Mutations in a nanobody designed against a PH domain-like protein

The target is a PH domain-like protein from Neocallimastigaceae.

Target sequence: MDTAQKHAINLSVLKRYDNSITTIIESSSHVVVYSFEPSLQTWKKKGIEGTMFIFRRTKEPTTGFLVMNRLTPDNLIVYITSNMEIEISGDFVIYKTADDDVNGLWIYEAKDRERVGALLQEYALKI

Starting nanobody, numbered sequentially along the chain: QVQLQESGGGLVQAGGSLRLSCAASGRTYSIIIVGWFRQAPGKEREFVAAINQIDGETNYADSVKGRFTISRDNAKNTVYLQMNSLKPEDTAVYYCAAKNSSRTESKYQYWGQGTQVTVSS

Folding the sequences together gives this model.
Amino acid sequence: MDTAQKHAINLSVLKRYDNSITTIIESSSHVVVYSFEPSLQTWKKKGIEGTMFIFRRTKEPTTGFLVMNRLTPDNLIVYITSNMEIEISGDFVIYKTADDDVNGLWIYEAKDRERVGALLQEYALKI
Amino acid sequence: QVQLQESGGGLVQAGGSLRLSCAASGRTYSIIIVGWFRQAPGKEREFVAAINQIDGETNYADSVKGRFTISRDNAKNTVYLQMNSLKPEDTAVYYCAAKNSSRTESKYQYWGQGTQVTVSS
């Protein structure tokens, strides 16, 4: 099937989780989600890995990302708020939520890391 | 943002043992690799050992393999270098360094001030 058909199928799948999603901005085929445990000072896998989609939607926050989990039915969905801290650390795109939870996206494709990180930083900018 | 402080250096006789410590502070979640380097007088700084903070994978320079062991205590934000069977040629200033990438070609971004190790014959 062509790229446009795959895009439409992926969008319809995303809309099952959030029907306000209108657009897939970017994707990366193999992303593993980690969380940082401050008491142990270590990174731990969250049991979520699969294709990541950066999306736009009609509700605020208007952008977010989803990791389509291939391990269990429990996906990750994160809405990008203003002032969300995003750091690109070579192997990880690190994002920090408002409750000070620190999380990491391990992005298998090296060419995707800077692009994904830069997009997330752009959408988190405060104006 | 990340500060590294070495300790544990000193004078030791050939064949002896010494354990170096590297304590990290600041934004410690940014640290992916911690390594040890050394520089003897008149020589280039050289790689000694490194440990990956996520999976614990270790790498060693051939000159120290089997004699040195790198390890970590994440709860203390500390990486150790256990140095056994020390030789006079191990005499150097030992530096702790850290980087935010596991890629071999990436550069170490954070450096300690160094700790002197002197091995007498």

All structures here are computed, and the effects on binding are predictions that no experiment has checked.

1. R27Y/Y29L/S102A has lower predicted affinity than the starting nanobody, which remains the reference. In the reference, Arg27 of CDR1 forms a salt bridge with the target's Glu87, Tyr29 rests against the target's Phe36, Trp43, Ile94 and Val102, and Ser102 of CDR3 hydrogen-bonds to the target's Asp91. The mutations remove a charge, an aromatic ring and a hydroxyl from these sites. The mutant cannot be placed reliably, and the loss cannot be assigned to any one mutation.

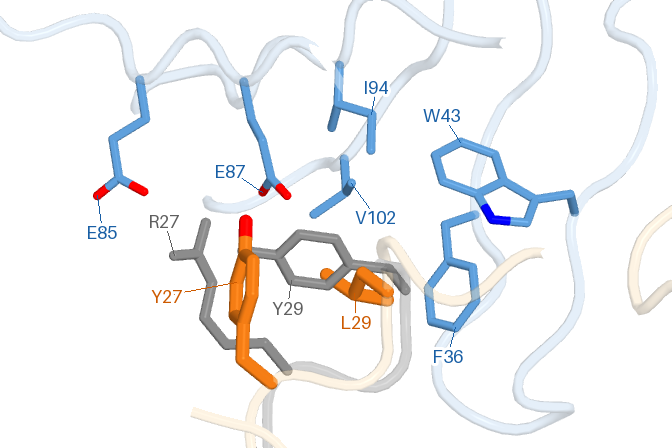
R27Y and Y29L overlaid on the reference pose near target Phe36, Trp43, Glu87 and Ile94, with old side chains gray, new ones orange and target residues blue. Throughout, dashed lines are the polar contacts of just the one model drawn; the text follows the consensus of the predictions, so the two can differ.

2. S101F, in CDR3, also lowers predicted affinity and is not kept. Ser101 hydrogen-bonds to Asp91 in a target loop, whereas the phenylalanine mutant has no dependable binding mode. A bulky ring without a hydroxyl probably suits this acidic neighbor poorly.

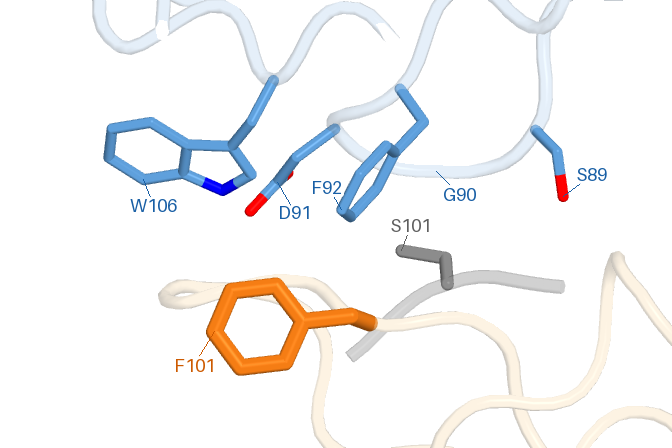
S101F beside target Ser89, Gly90, Asp91 and Phe92.

3. With I54V, predicted affinity is essentially unchanged, and the reference stands. Ile54 of CDR2 lies against the target's Tyr34, Trp43 and Phe92, and the shorter valine keeps Trp43 and Phe92 but loses Tyr34. Meanwhile, the nanobody's Asn100 gains backbone hydrogen bonds with the target's Ser89 and Gly90. Either the Tyr34 contact matters little or these bonds compensate.

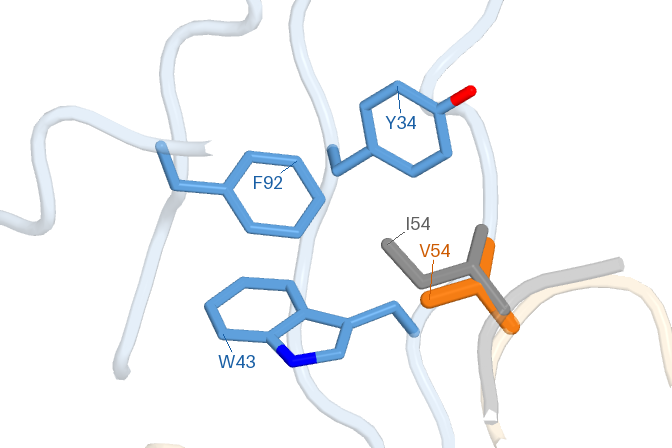
I54V with target Tyr34, Trp43 and Phe92.

4. Y29S gives a lower predicted affinity and is set aside. Tyr29 covers the hydrophobic patch formed by the target's strand residues Phe36, Trp43, Ile94 and Val102, and its backbone hydrogen-bonds to Trp43. Serine is too small to cover this surface, which likely explains why the mutant's position on the target becomes uncertain.

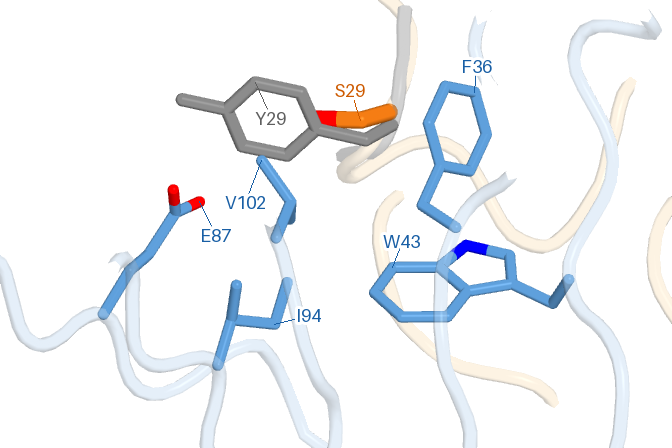
Y29S overlaid on the reference pose among target Phe36, Trp43, Ile94 and Val102.

5. Predicted affinity is much higher for S30L, which becomes the reference. Ser30 of CDR1 only grazes the target's Glu87, and leucine extends this light contact to Ser89 and Ile94. It may add hydrophobic cover beside the nanobody's Tyr29, which now also lies against the target's Lys96 and hydrogen-bonds to it. Leucine's own contacts are too slight to explain so large a gain.

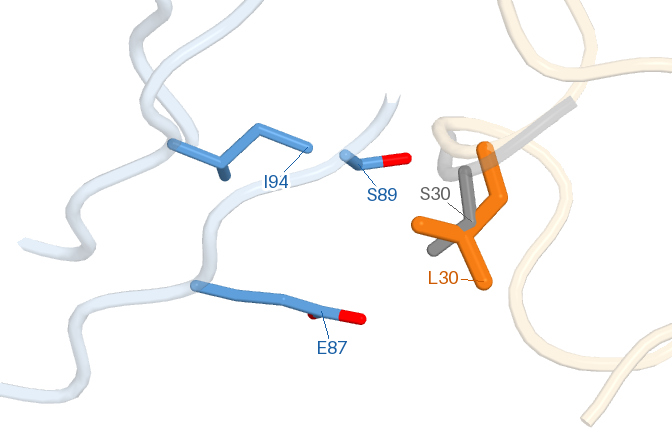
S30L near target Glu87, Ser89 and Ile94.

6. R27N/Y29I/S102R has far lower predicted affinity than the new reference and is discarded. Asparagine cannot reproduce the salt bridge from Arg27 to the target's Glu87, and isoleucine lacks both the ring of Tyr29 and the hydroxyl available to the target's Lys96. Arginine puts a long side chain where Ser102 bonds to the target's Asp91. No reliable complex emerges, and the three effects cannot be separated.

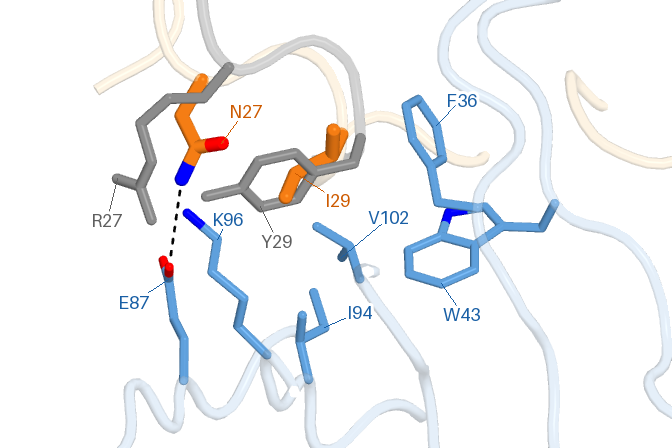
R27N and Y29I with target Phe36, Trp43, Glu87, Ile94 and Lys96.

7. For T28S/Y29F/I32R, all in CDR1, predicted affinity is again much lower, so the reference is retained. Thr28 hydrogen-bonds to the target's Gln41, and Ile32 sits against the target's Phe92. The mutant, whose placement is uncertain, keeps a ring at position 29 but loses its hydroxyl and brings a charge to the hydrophobic contact at position 32. It therefore does not show whether phenylalanine alone could replace Tyr29.

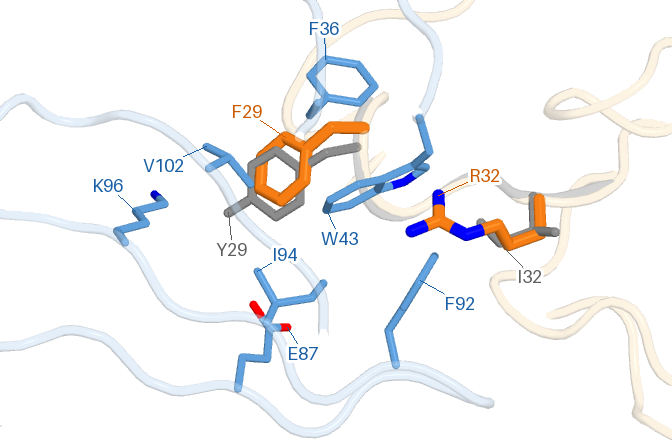
Y29F and I32R overlaid on the reference pose near target Phe36, Trp43, Phe92 and Lys96.

8. Y29S, now made alongside Leu30, leaves predicted affinity far below that of the reference and is dropped. Serine gives up the ring that spans the target's hydrophobic patch and is probably too short to reach its Lys96. Again the model finds no convincing binding mode, so Leu30 does not appear to make up for the tyrosine.

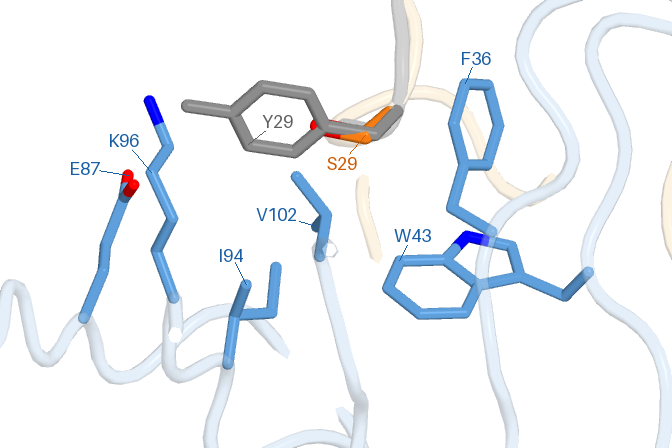
Y29S with target Phe36, Trp43, Ile94, Lys96 and Val102.

9. S102A makes no appreciable difference to predicted affinity and is not adopted. The side chain of Ser102 hydrogen-bonds to the target's Asp91, and alanine engages the same residue through its backbone. The hydroxyl thus seems dispensable, which points toward the CDR1 mutations as the cause of the loss in mutant 1.

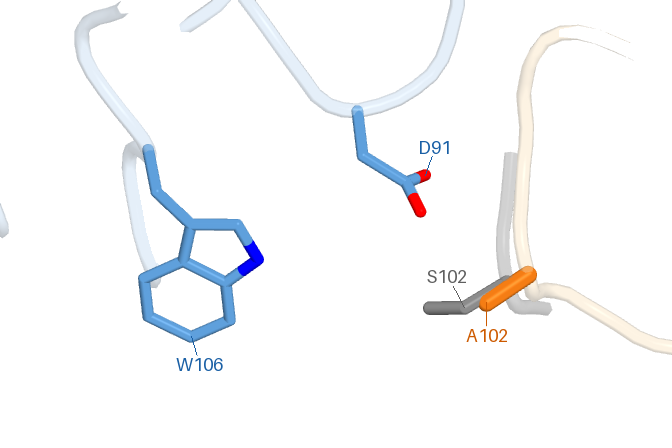
S102A beside target Asp91 and Trp106.

10. L30F/N100Y/R103L is predicted to have much lower affinity, and the reference holds. Aromatic rings replace Leu30, at the edge of the interface, and Asn100, which hydrogen-bonds to the target's Ser89. Leucine replaces Arg103, which touches the target's Asp91 but lies near the like charge of Arg113 in a target helix. Any relief of repulsion may be outweighed by crowding, although the modeled complex is too uncertain to identify a cause.

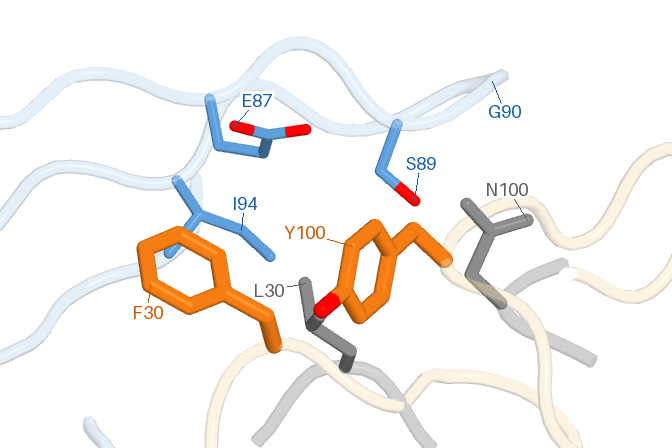
L30F and N100Y near target Glu87, Ser89, Gly90 and Ile94.

11. N100D leaves predicted affinity about level and is not carried forward at this point. In place of the hydrogen bond from Asn100 to the target's Ser89, aspartate rests against Ser89, bonds to the backbone of Gly90 and pairs its own backbone with those of Gly90 and Asp91. The nanobody's Tyr29 also gains a hydrogen bond to the target's Glu87. The richer network brings no net benefit, perhaps because burying polar groups has a cost.

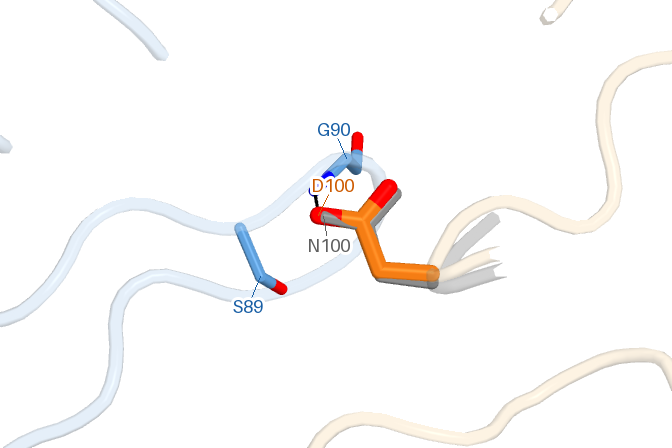
N100D with target Ser89 and Gly90.

12. Predicted affinity is far lower with T28D/Y29I/I32P, which is rejected. The mutations alter the CDR1 residues that meet the target's Gln41, its hydrophobic patch and its Phe92, respectively, and leave no trustworthy binding mode. Losing Tyr29 could be enough, but the added charge or a proline-induced change in loop shape may contribute.

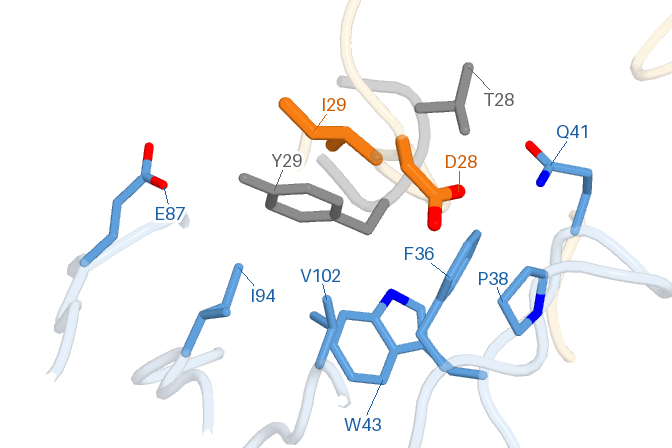
T28D and Y29I overlaid on the reference pose near target Phe36, Gln41, Trp43 and Ile94.

13. G56E/N100D/T104E has higher predicted affinity and takes over as the reference. Asp100 makes the same contacts with the target's Ser89, Gly90 and Asp91 as in mutant 11, and Tyr29 again bonds to the target's Glu87. The nanobody's framework residue Arg72 gains a hydrogen bond to the backbone of the target's Gln41. Neither position 56 in CDR2 nor position 104 in CDR3 contacts the target consistently, before or after mutation. Since N100D alone is neutral, one or both glutamates presumably help indirectly, alone or together with it.

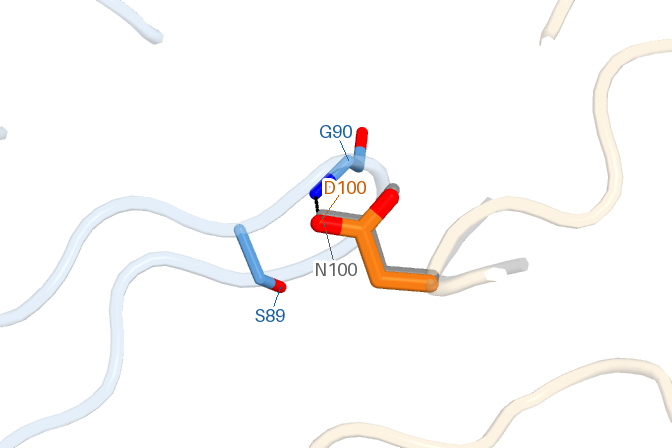
N100D, from the triple mutant, beside target Ser89 and Gly90.

14. Q53E, in CDR2, yields a much lower predicted affinity and is not retained. Gln53 hydrogen-bonds through its backbone to the target's Thr42, but the glutamate mutant cannot be positioned with any certainty. As the two side chains are similar in size, the negative charge is the likely problem, possibly because the nanobody's own Asp55, Glu56 and Glu57 follow closely in the chain.

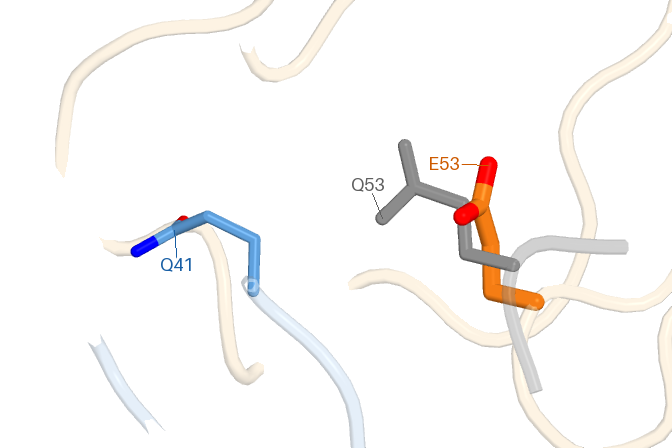
Q53E near target Gln41.

15. Q53T makes predicted affinity higher, and this mutant becomes the reference. Threonine keeps the backbone hydrogen bond to the target's Thr42, so the contacts do not explain the gain. A compact, uncharged side chain may hold CDR2 in a more suitable shape, which would also fit the result with glutamate.

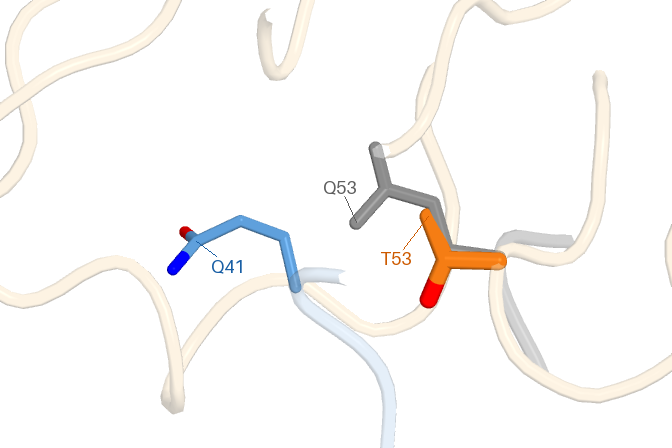
Q53T near target Gln41.

16. With Y29V, predicted affinity is far lower, and the reference is unchanged. Here Tyr29 both covers the target's hydrophobic patch and hydrogen-bonds to its Glu87 and Lys96. Valine can neither fill the same space nor form side-chain hydrogen bonds, and the mutant lacks a well-defined binding mode. Taken with Y29S, this suggests that neither a small polar residue nor a small hydrophobic one suffices.

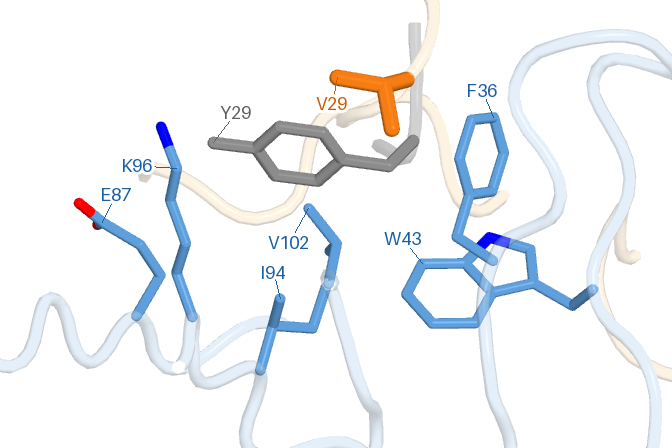
Y29V with target Phe36, Trp43, Glu87, Ile94, Lys96 and Val102.

17. D100Y brings predicted affinity lower and is not kept. Tyrosine preserves the backbone pairing with the target's Asp91 but loses the contact with Ser89 and the hydrogen bonds to Gly90. Since asparagine and aspartate perform alike here, this target loop seems to prefer a short polar side chain to a large ring.

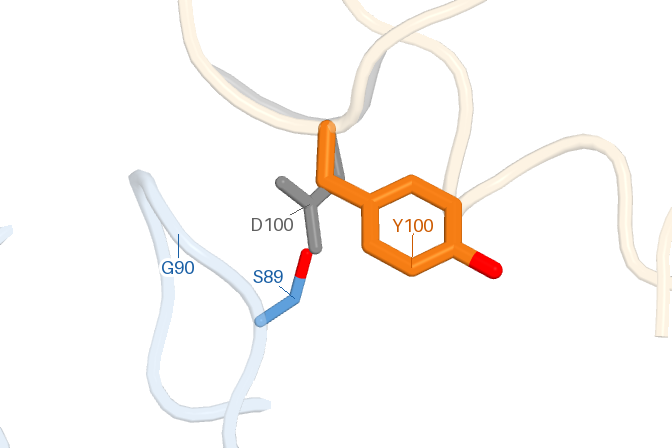
D100Y beside target Ser89 and Gly90.

The best design overall is mutant 15, which carries S30L/Q53T/G56E/N100D/T104E. Its predicted affinity is much higher than that of the starting nanobody, and its interface is modeled with confidence.

Final sequence: QVQLQESGGGLVQAGGSLRLSCAASGRTYLIIIVGWFRQAPGKEREFVAAINTIDEETNYADSVKGRFTISRDNAKNTVYLQMNSLKPEDTAVYYCAAKDSSREESKYQYWGQGTQVTVSS

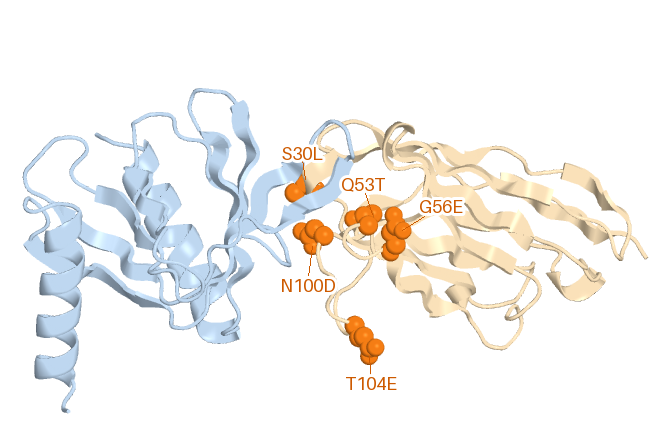
The whole final complex, with the target pale blue, the nanobody pale orange and the side chains that differ from the start as orange spheres.

The predictions favor, above all, a tyrosine at nanobody position 29, covering the target's Phe36, Trp43, Ile94 and Val102 and hydrogen-bonding to its Glu87 and Lys96. Beside it they favor leucine over serine at position 30. Hydrophobic residues at positions 32 and 54 meet the target's Phe92, with valine serving as well as isoleucine at 54. Arg27 pairs with the target's Glu87, while Thr28 and the framework residues Arg72 and Asn77 bond to its Gln41, although none of these four is tested alone.

Along the target's loop from Ser89 to Asp91, the predictions favor small, mostly polar residues in CDR3: aspartate or asparagine at 100, serine at 101, and serine or alanine at 102. Threonine is preferred at position 53, and glutamates at 56 and 104 are favored as a set with Asp100. The changes to avoid, on these models, are a smaller side chain in place of Tyr29, aromatic bulk at 100 or 101, and a negative charge at 53.